# Side-chain substitutions in a minibinder against a bacterial PTS EIIA domain

The target is a bacterial protein containing a PTS EIIA type-2 domain.

Target sequence: MINDIKWVQAQREATDWRQAVEIATRPLVAYGAAQPCYVNGIIENTLNWGPYYLIAPGIALPHARPEQGANYNQVSITTLRTPVAFGNEECDPVWLLLCVSATDPRQRTYFDHSAHQPVY

The starting binder is a three-helix protein of 69 residues.

Starting sequence: QDREDLESIFRAFEKVVEEYPGDPKEKKRVRKVLAAFKIEFEGLESGDRDFDEAPRRIKRKVKRRLREQ

Structure prediction before any mutation:
């Protein structure tokens, strides 16, 4: 049996795909991997482009762009007691969410320049 | 600490596969998806690319691996 740990949420119940994404994002926000607004980015991207991050029957990788609020690279694992439809006939319903916060590799060098001269 | 967190997440991947109630074909697919995801996520740590195309890369890799089985 999968037990809850810092990044793992087992057997959650969600009424629809939006709530499923909100639940999956919670650990990322709570522990600082993503800003609170990150979940809004995921939802807006899904509304704009459909559930493109459904990658296999039952499995979704909810994520947003780095500029939509990613602070550091991290993933949460959420399983749903009752699988939820996201609107993709090939992959619905979803029971496993791997919610990812991923940064832009280029942004990691920005802070090398902010307070001091960069190390070359 | 962050290394211990990642190790616990990857151990949870193994338990997700073990506890998945689907038939062997479905379980095999789940295992391959999680293995492909792990590779993509570890690639983020190297700083070589962003995650934008990772869903497509994972789907392609899983399809290839299933054919080779």
């Amino acid at each position: 049996m999968i037990n809850d740990i810092k990044w793992v949420q087992a057997q959650r119940e969600a009424t629809d795909w939006r709530q499923a994404v909100e639940i999956a994002t919670r650990p990322l926000v709570a522990y600082g991997a993503a800003q609170p607004c990150y979940v809004n980015g995921i939802i807006e991207n899904t509304l704009n482009w459909g559930p493109y991050y459904l990658i296999a029957p039952g499995i979704a990788l909810p994520h947003a762009r780095p500029e939509q609020g990613a602070n550091y690279n991290q993933v949460s694992i959420t399983t749903l007691r009752t699988p939820v439809a996201f609107g993709n006939e090939e992959c619905d319903p979803v029971w496993l969410l791997l919610c990812v916060s991923a940064t832009d590799p280029r942004q990691r060098t920005y802070f090398d320049h902010s307070a001091h001269q960069p190390v070359y | 600490q962050d290394r211990e967190d990642l190790e616990s997440i990857f151990r949870a991947f193994e338990k997700v596969v073990e506890e998945y109630p689907g038939d062997p074909k479905e379980k095999k697919r789940v295992r391959k998806v999680l293995a492909a995801f792990k590779i993509e996520f570890e690639g983020l740590e190297s700083g070589d690319r962003d995650f934008d195309e990772a869903p497509r890369r994972i789907k392609r890799k899983v399809k290839r691996r299933l054919r080779e089985q």

The site centres on target strands bearing V75, I77, L96, L98 and V100. Around them lie the N-terminal segment, including I2, K6 and W7, and loops carrying I55, I59, L61, H63 and N73. Every structure and binding effect described here is computed, not measured. Each design is made from, and compared with, the best so far, called the incumbent.

## K15->E / F41->M

Predicted binding is essentially unchanged. In the binder's first helix, E15 only grazes target I2, against which the lysine rested. In the second, M41 exchanges the ring's contacts with target N73, Q74 and V75 for V100, plausibly remaining useful because it is still hydrophobic.

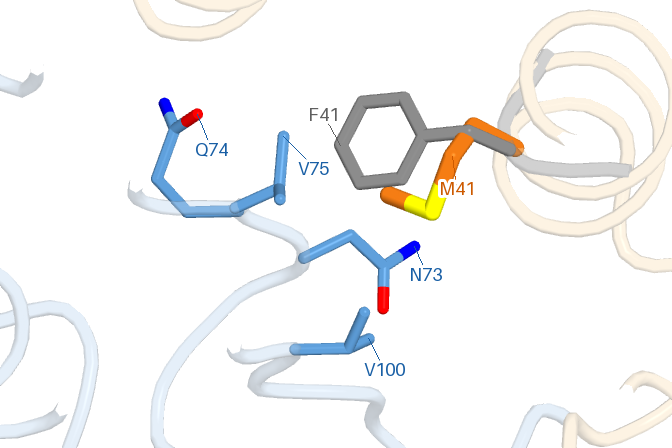
F41->M beside target N73, Q74, V75 and V100, with the old side chain gray, the new one orange and target residues blue. These views use one predicted model apiece and draw its polar contacts as dashes; the discussion ignores those that don't recur across predictions.

## A12->I / E19->K

These first-helix substitutions are predicted to be harmless. I12 meets target I5, whereas alanine met V8. K19 gives up the glutamate's hydrogen bonds to the backbone of target M1 and I2, and binder D5 loses its polar links to target K6 and W7, suggesting that neither attachment is essential.

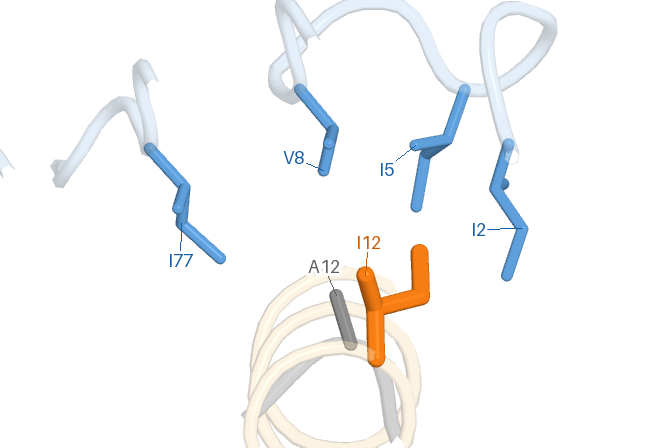
A12->I with target I2, I5, V8 and I77.

## L44->D / R49->V

Predicted binding is weaker. The second-helix leucine lay against target N73 and A102, and the loop arginine brushed P105; neither replacement holds a contact, and the binder shifts. Putting a charge where a nonpolar side chain sat may be the cost, though the two substitutions cannot be separated.

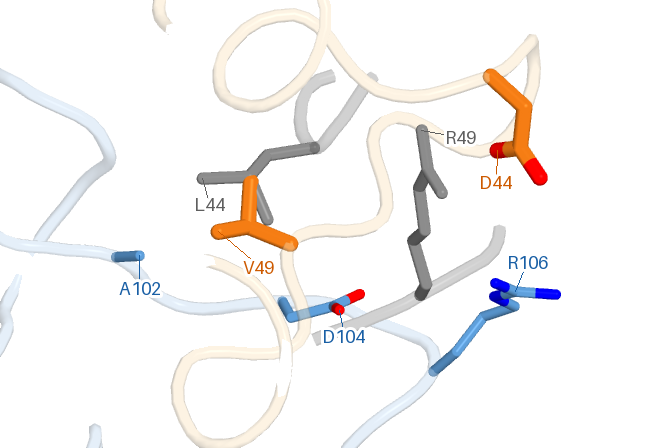
L44->D / R49->V near target A102, D104 and R106, with the old binder laid onto the new pose.

## F37->W / L44->V

This second-helix pair is predicted to be harmful. W37 reaches the same target residues as phenylalanine, L61, V75, L98 and V100, while the shorter V44 nearly loses N73 and A102. Binder D5 also leaves target K6 and W7. The larger ring may fit less comfortably, although its contacts alone do not show this.

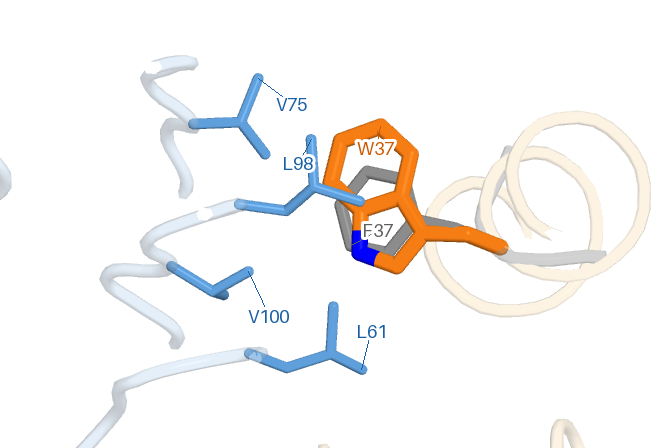
F37->W among target L61, V75, L98 and V100.

## S8->A / P55->V

Predicted binding is stronger, and this design becomes the incumbent. Binder position 8 skims target I5 both before and after. In the third helix, proline's contacts with target Y53 and H63 give way to light valine contacts spread over Y52, Y53, I55, L61 and H63.

Nearby, binder D52 gains a hydrogen bond to target H63, and binder K59 one to the backbone of target Y52. Removing proline may let this helix settle better, and alanine favors helices more than serine does, so either could contribute.

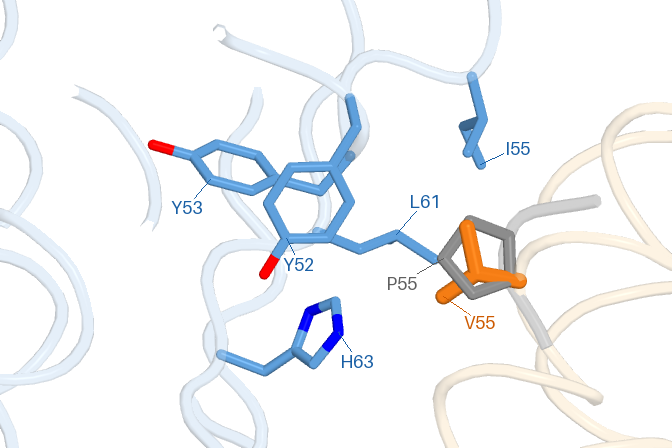
P55->V with target Y52, Y53, I55, L61 and H63.

## L6->F / F41->N

Predicted binding is much weaker. F6 loses the leucine's faint contact with target Q74, N41 abandons N73, Q74, V75 and V100, and the binder moves. Since methionine was tolerated at 41, a small polar amide probably fails to cover this partly hydrophobic patch, though F6 may share the blame.

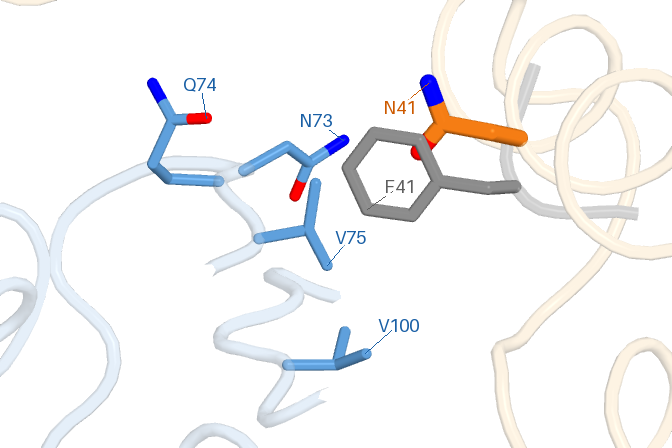
F41->N beside target N73, Q74, V75 and V100.

## F37->W / E45->I

The pair is predicted to be very harmful. W37 keeps target L61, L98 and V100 but now loses V75, while I45 sits closer against N73 than glutamate did. The binder's hydrogen bond from D52 to target H63 also disappears. A second loss with tryptophan suggests that it is too bulky here, without proving it.

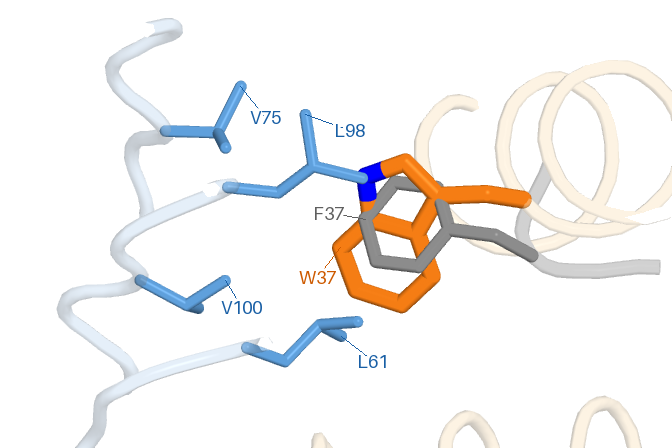
F37->W with target L61, V75, L98 and V100.

## Q1->M / F51->H

The predicted effect is neutral. The binder's first residue trades target Y72 for glancing contacts with N73 and Q74. In the third helix, H51 leaves the phenylalanine's site among target L61, H63, V100 and A102, instead touching P66 and hydrogen bonding to the A64 backbone. The binder shifts, and this polar ring's new contacts may offset the lost burial.

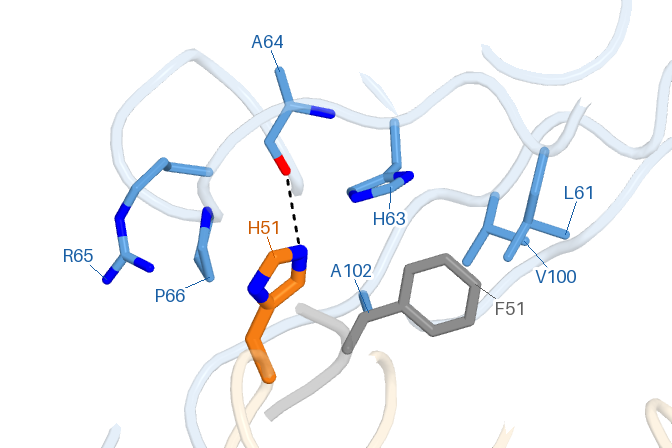
F51->H with target L61, H63, A64, R65, P66, V100 and A102.

## D5->F / A8->M

With these larger first-helix residues, predicted binding weakens. F5 gives up the salt bridge to target K6 and the hydrogen bond to W7, moving to N73, Q74, V100 and A102; M8 reaches target M1, Q74 and V75. In the shifted pose, binder I9 loses target W7, V75 and I77. The added hydrophobic bulk appears to displace the helix from its seat.

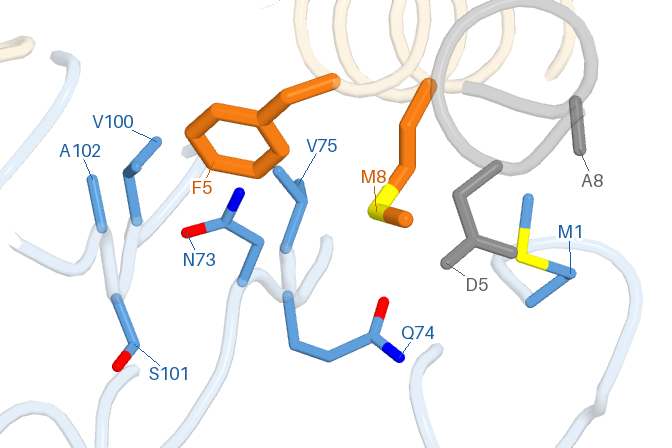
D5->F / A8->M near target M1, N73, Q74, V75, V100, S101 and A102, with the old binder laid onto the new pose.

## L6->F / F51->S

These substitutions are predicted to be harmful. F6 now rests against target Q74, but S51 only skims H63, A64 and A102, leaving L61 and V100. Serine probably offers too little surface to replace a ring, whereas histidine found other partners. F6, shared with an earlier loss, remains a possible cause.

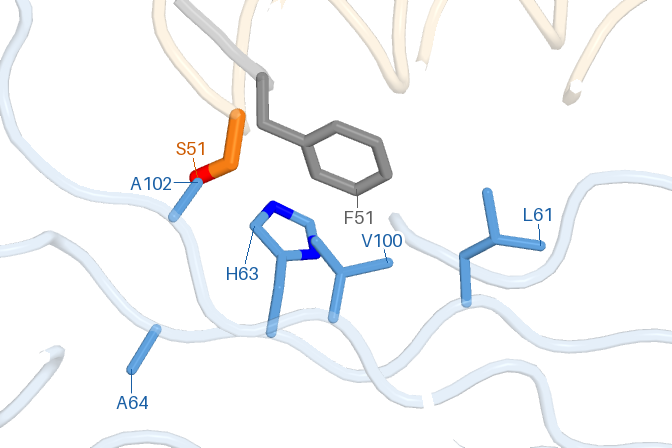
F51->S with target L61, H63, A64, V100 and A102.

## R29->K / E45->R

Predicted binding holds steady. In the second helix, K29 drops the arginine's contact with target P57, and R45 brushes N73 just as glutamate did. Tolerance of a charge reversal suggests that position 45 is largely exposed to solvent.

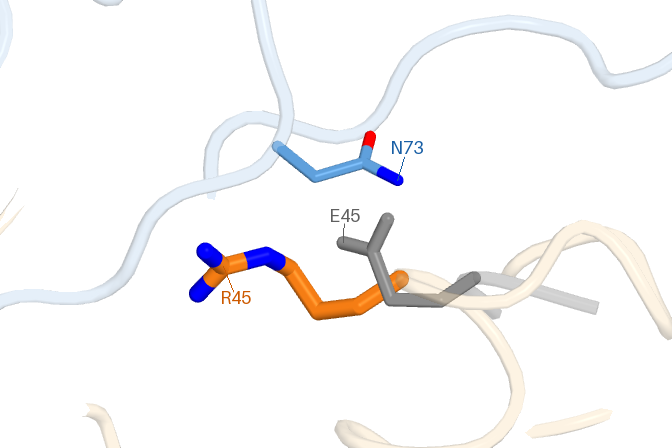
E45->R beside target N73.

## L6->R / F37->L

Predicted binding is far weaker. R6 makes no lasting contact where leucine grazed target Q74. L37 retains target L61 and L98 but loses V75 and V100, and the binder shifts. Leucine may be unable to span the patch as a flat ring does, although the new charge at 6 could also matter.

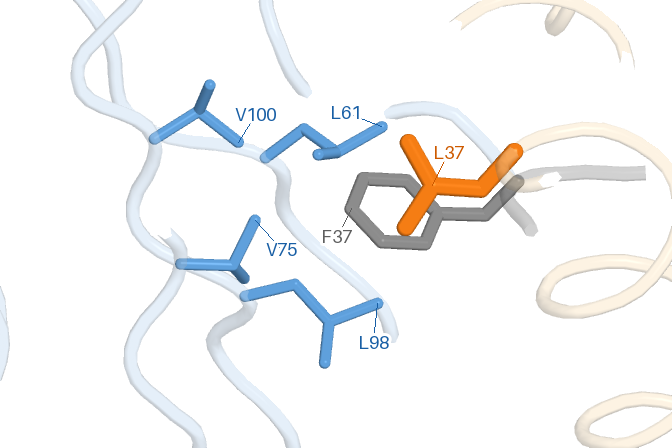
F37->L among target L61, V75, L98 and V100.

## D5->F / F37->V

Here predicted binding is weaker. F5 exchanges target K6 and W7 for N73 and Q74, and binder I9 again loses target W7 and I77. V37 keeps only L98 from the phenylalanine's patch, consistent with underfilling. The contacts do not explain why this design suffers less than the one with L37.

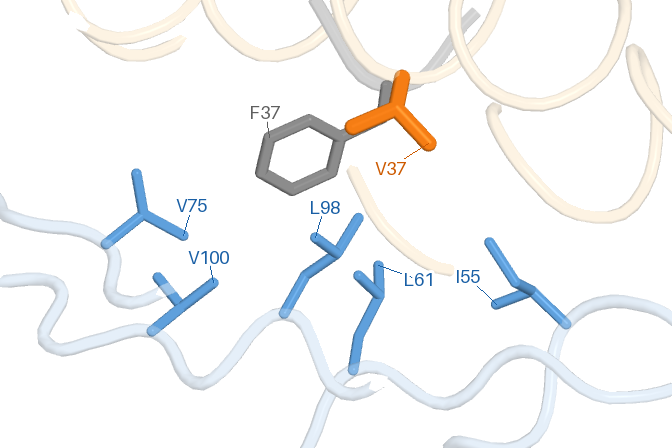
F37->V with target I55, L61, V75, L98 and V100.

## Y20->D / K59->R

The combination is predicted to be harmless. In the loop after the first helix, D20 loses the tyrosine's contact with target W95. In the third helix, R59 preserves the contact with target I55 and the hydrogen bond to the Y52 backbone, adding another to the L54 backbone. Arginine's additional donors may compensate for the missing ring.

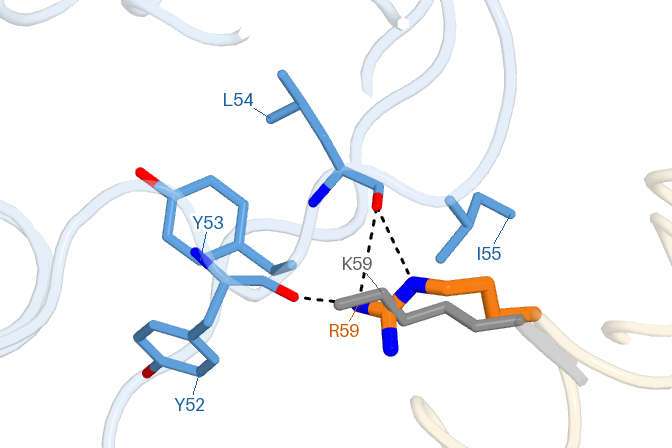
K59->R with target Y52, Y53, L54 and I55.

## Q1->S / D50->L

Predicted binding strengthens, making this design the incumbent. S1 relinquishes the glutamine's contact with target Y72. In the loop before the third helix, L50 lies against target D104, where aspartate had no stable partner. Removing a negative charge near another carboxylate while adding contact surface is a plausible explanation, though neither substitution is tested alone.

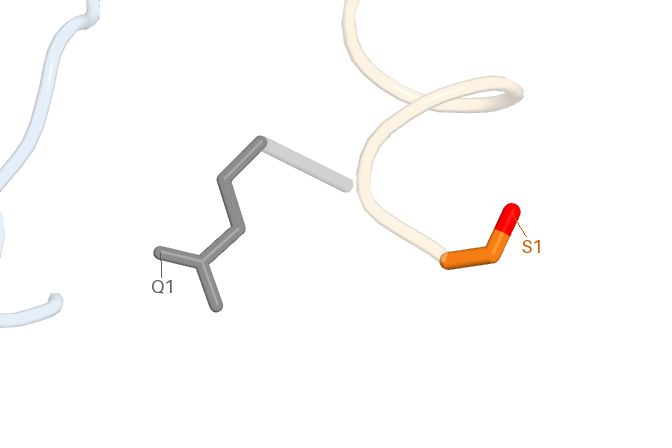
Q1->S, with the old binder laid onto the new pose and no target residue close enough to be drawn.

## I9->V / D52->E

Predicted binding stays about level. The smaller V9 still reaches target W7, V75 and I77, so a branched hydrophobic residue seems sufficient. E52 loses the aspartate's hydrogen bond to target H63 and only grazes H63 and R65, suggesting that this bond is dispensable.

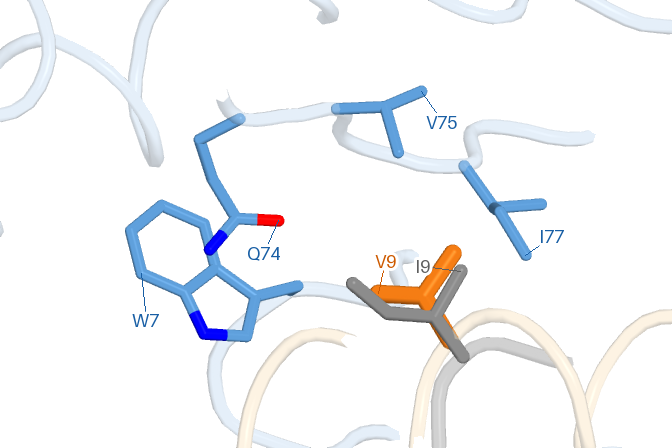
I9->V with target W7, Q74, V75 and I77.

## The resulting design and the demands of the site

The best design carries Q1->S / S8->A / D50->L / P55->V. Its predicted binding is stronger than that of the start, and its interface is modelled with confidence.

Final sequence: SDREDLEAIFRAFEKVVEEYPGDPKEKKRVRKVLAAFKIEFEGLESGDRLFDEAVRRIKRKVKRRLREQ

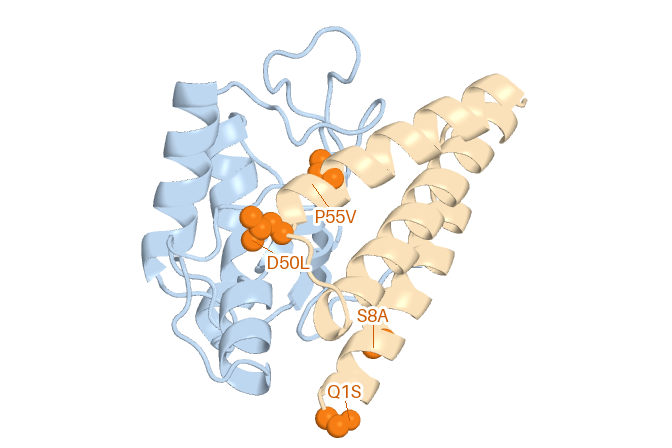
The whole final complex, with the target pale blue, the binder pale orange and side chains differing from the start as orange spheres.

Because substitutions come in pairs, preferences at single positions are inferences. The predictions favor a hydrophobic core with phenylalanine at binder position 37, covering target L61, V75, L98 and V100; every design with a larger or smaller residue there fares worse. Binder 41 suits phenylalanine or methionine, 51 a ring, and 9 isoleucine or valine. Binder F13, V16, V30 and V33 extend this nonpolar surface but are never varied.

At the margins, the predictions favor alanine at binder position 8 together with valine at 55, and serine at 1 together with leucine at 50. Binder 59 accepts lysine or arginine as a donor to the target backbone, while 15, 19, 20 and 29 appear permissive. The changes to avoid are small polar residues at binder 41 and 51, bulky hydrophobic residues at 5 and 8, and, less certainly, replacement of the binder's leucines at 6 and 44.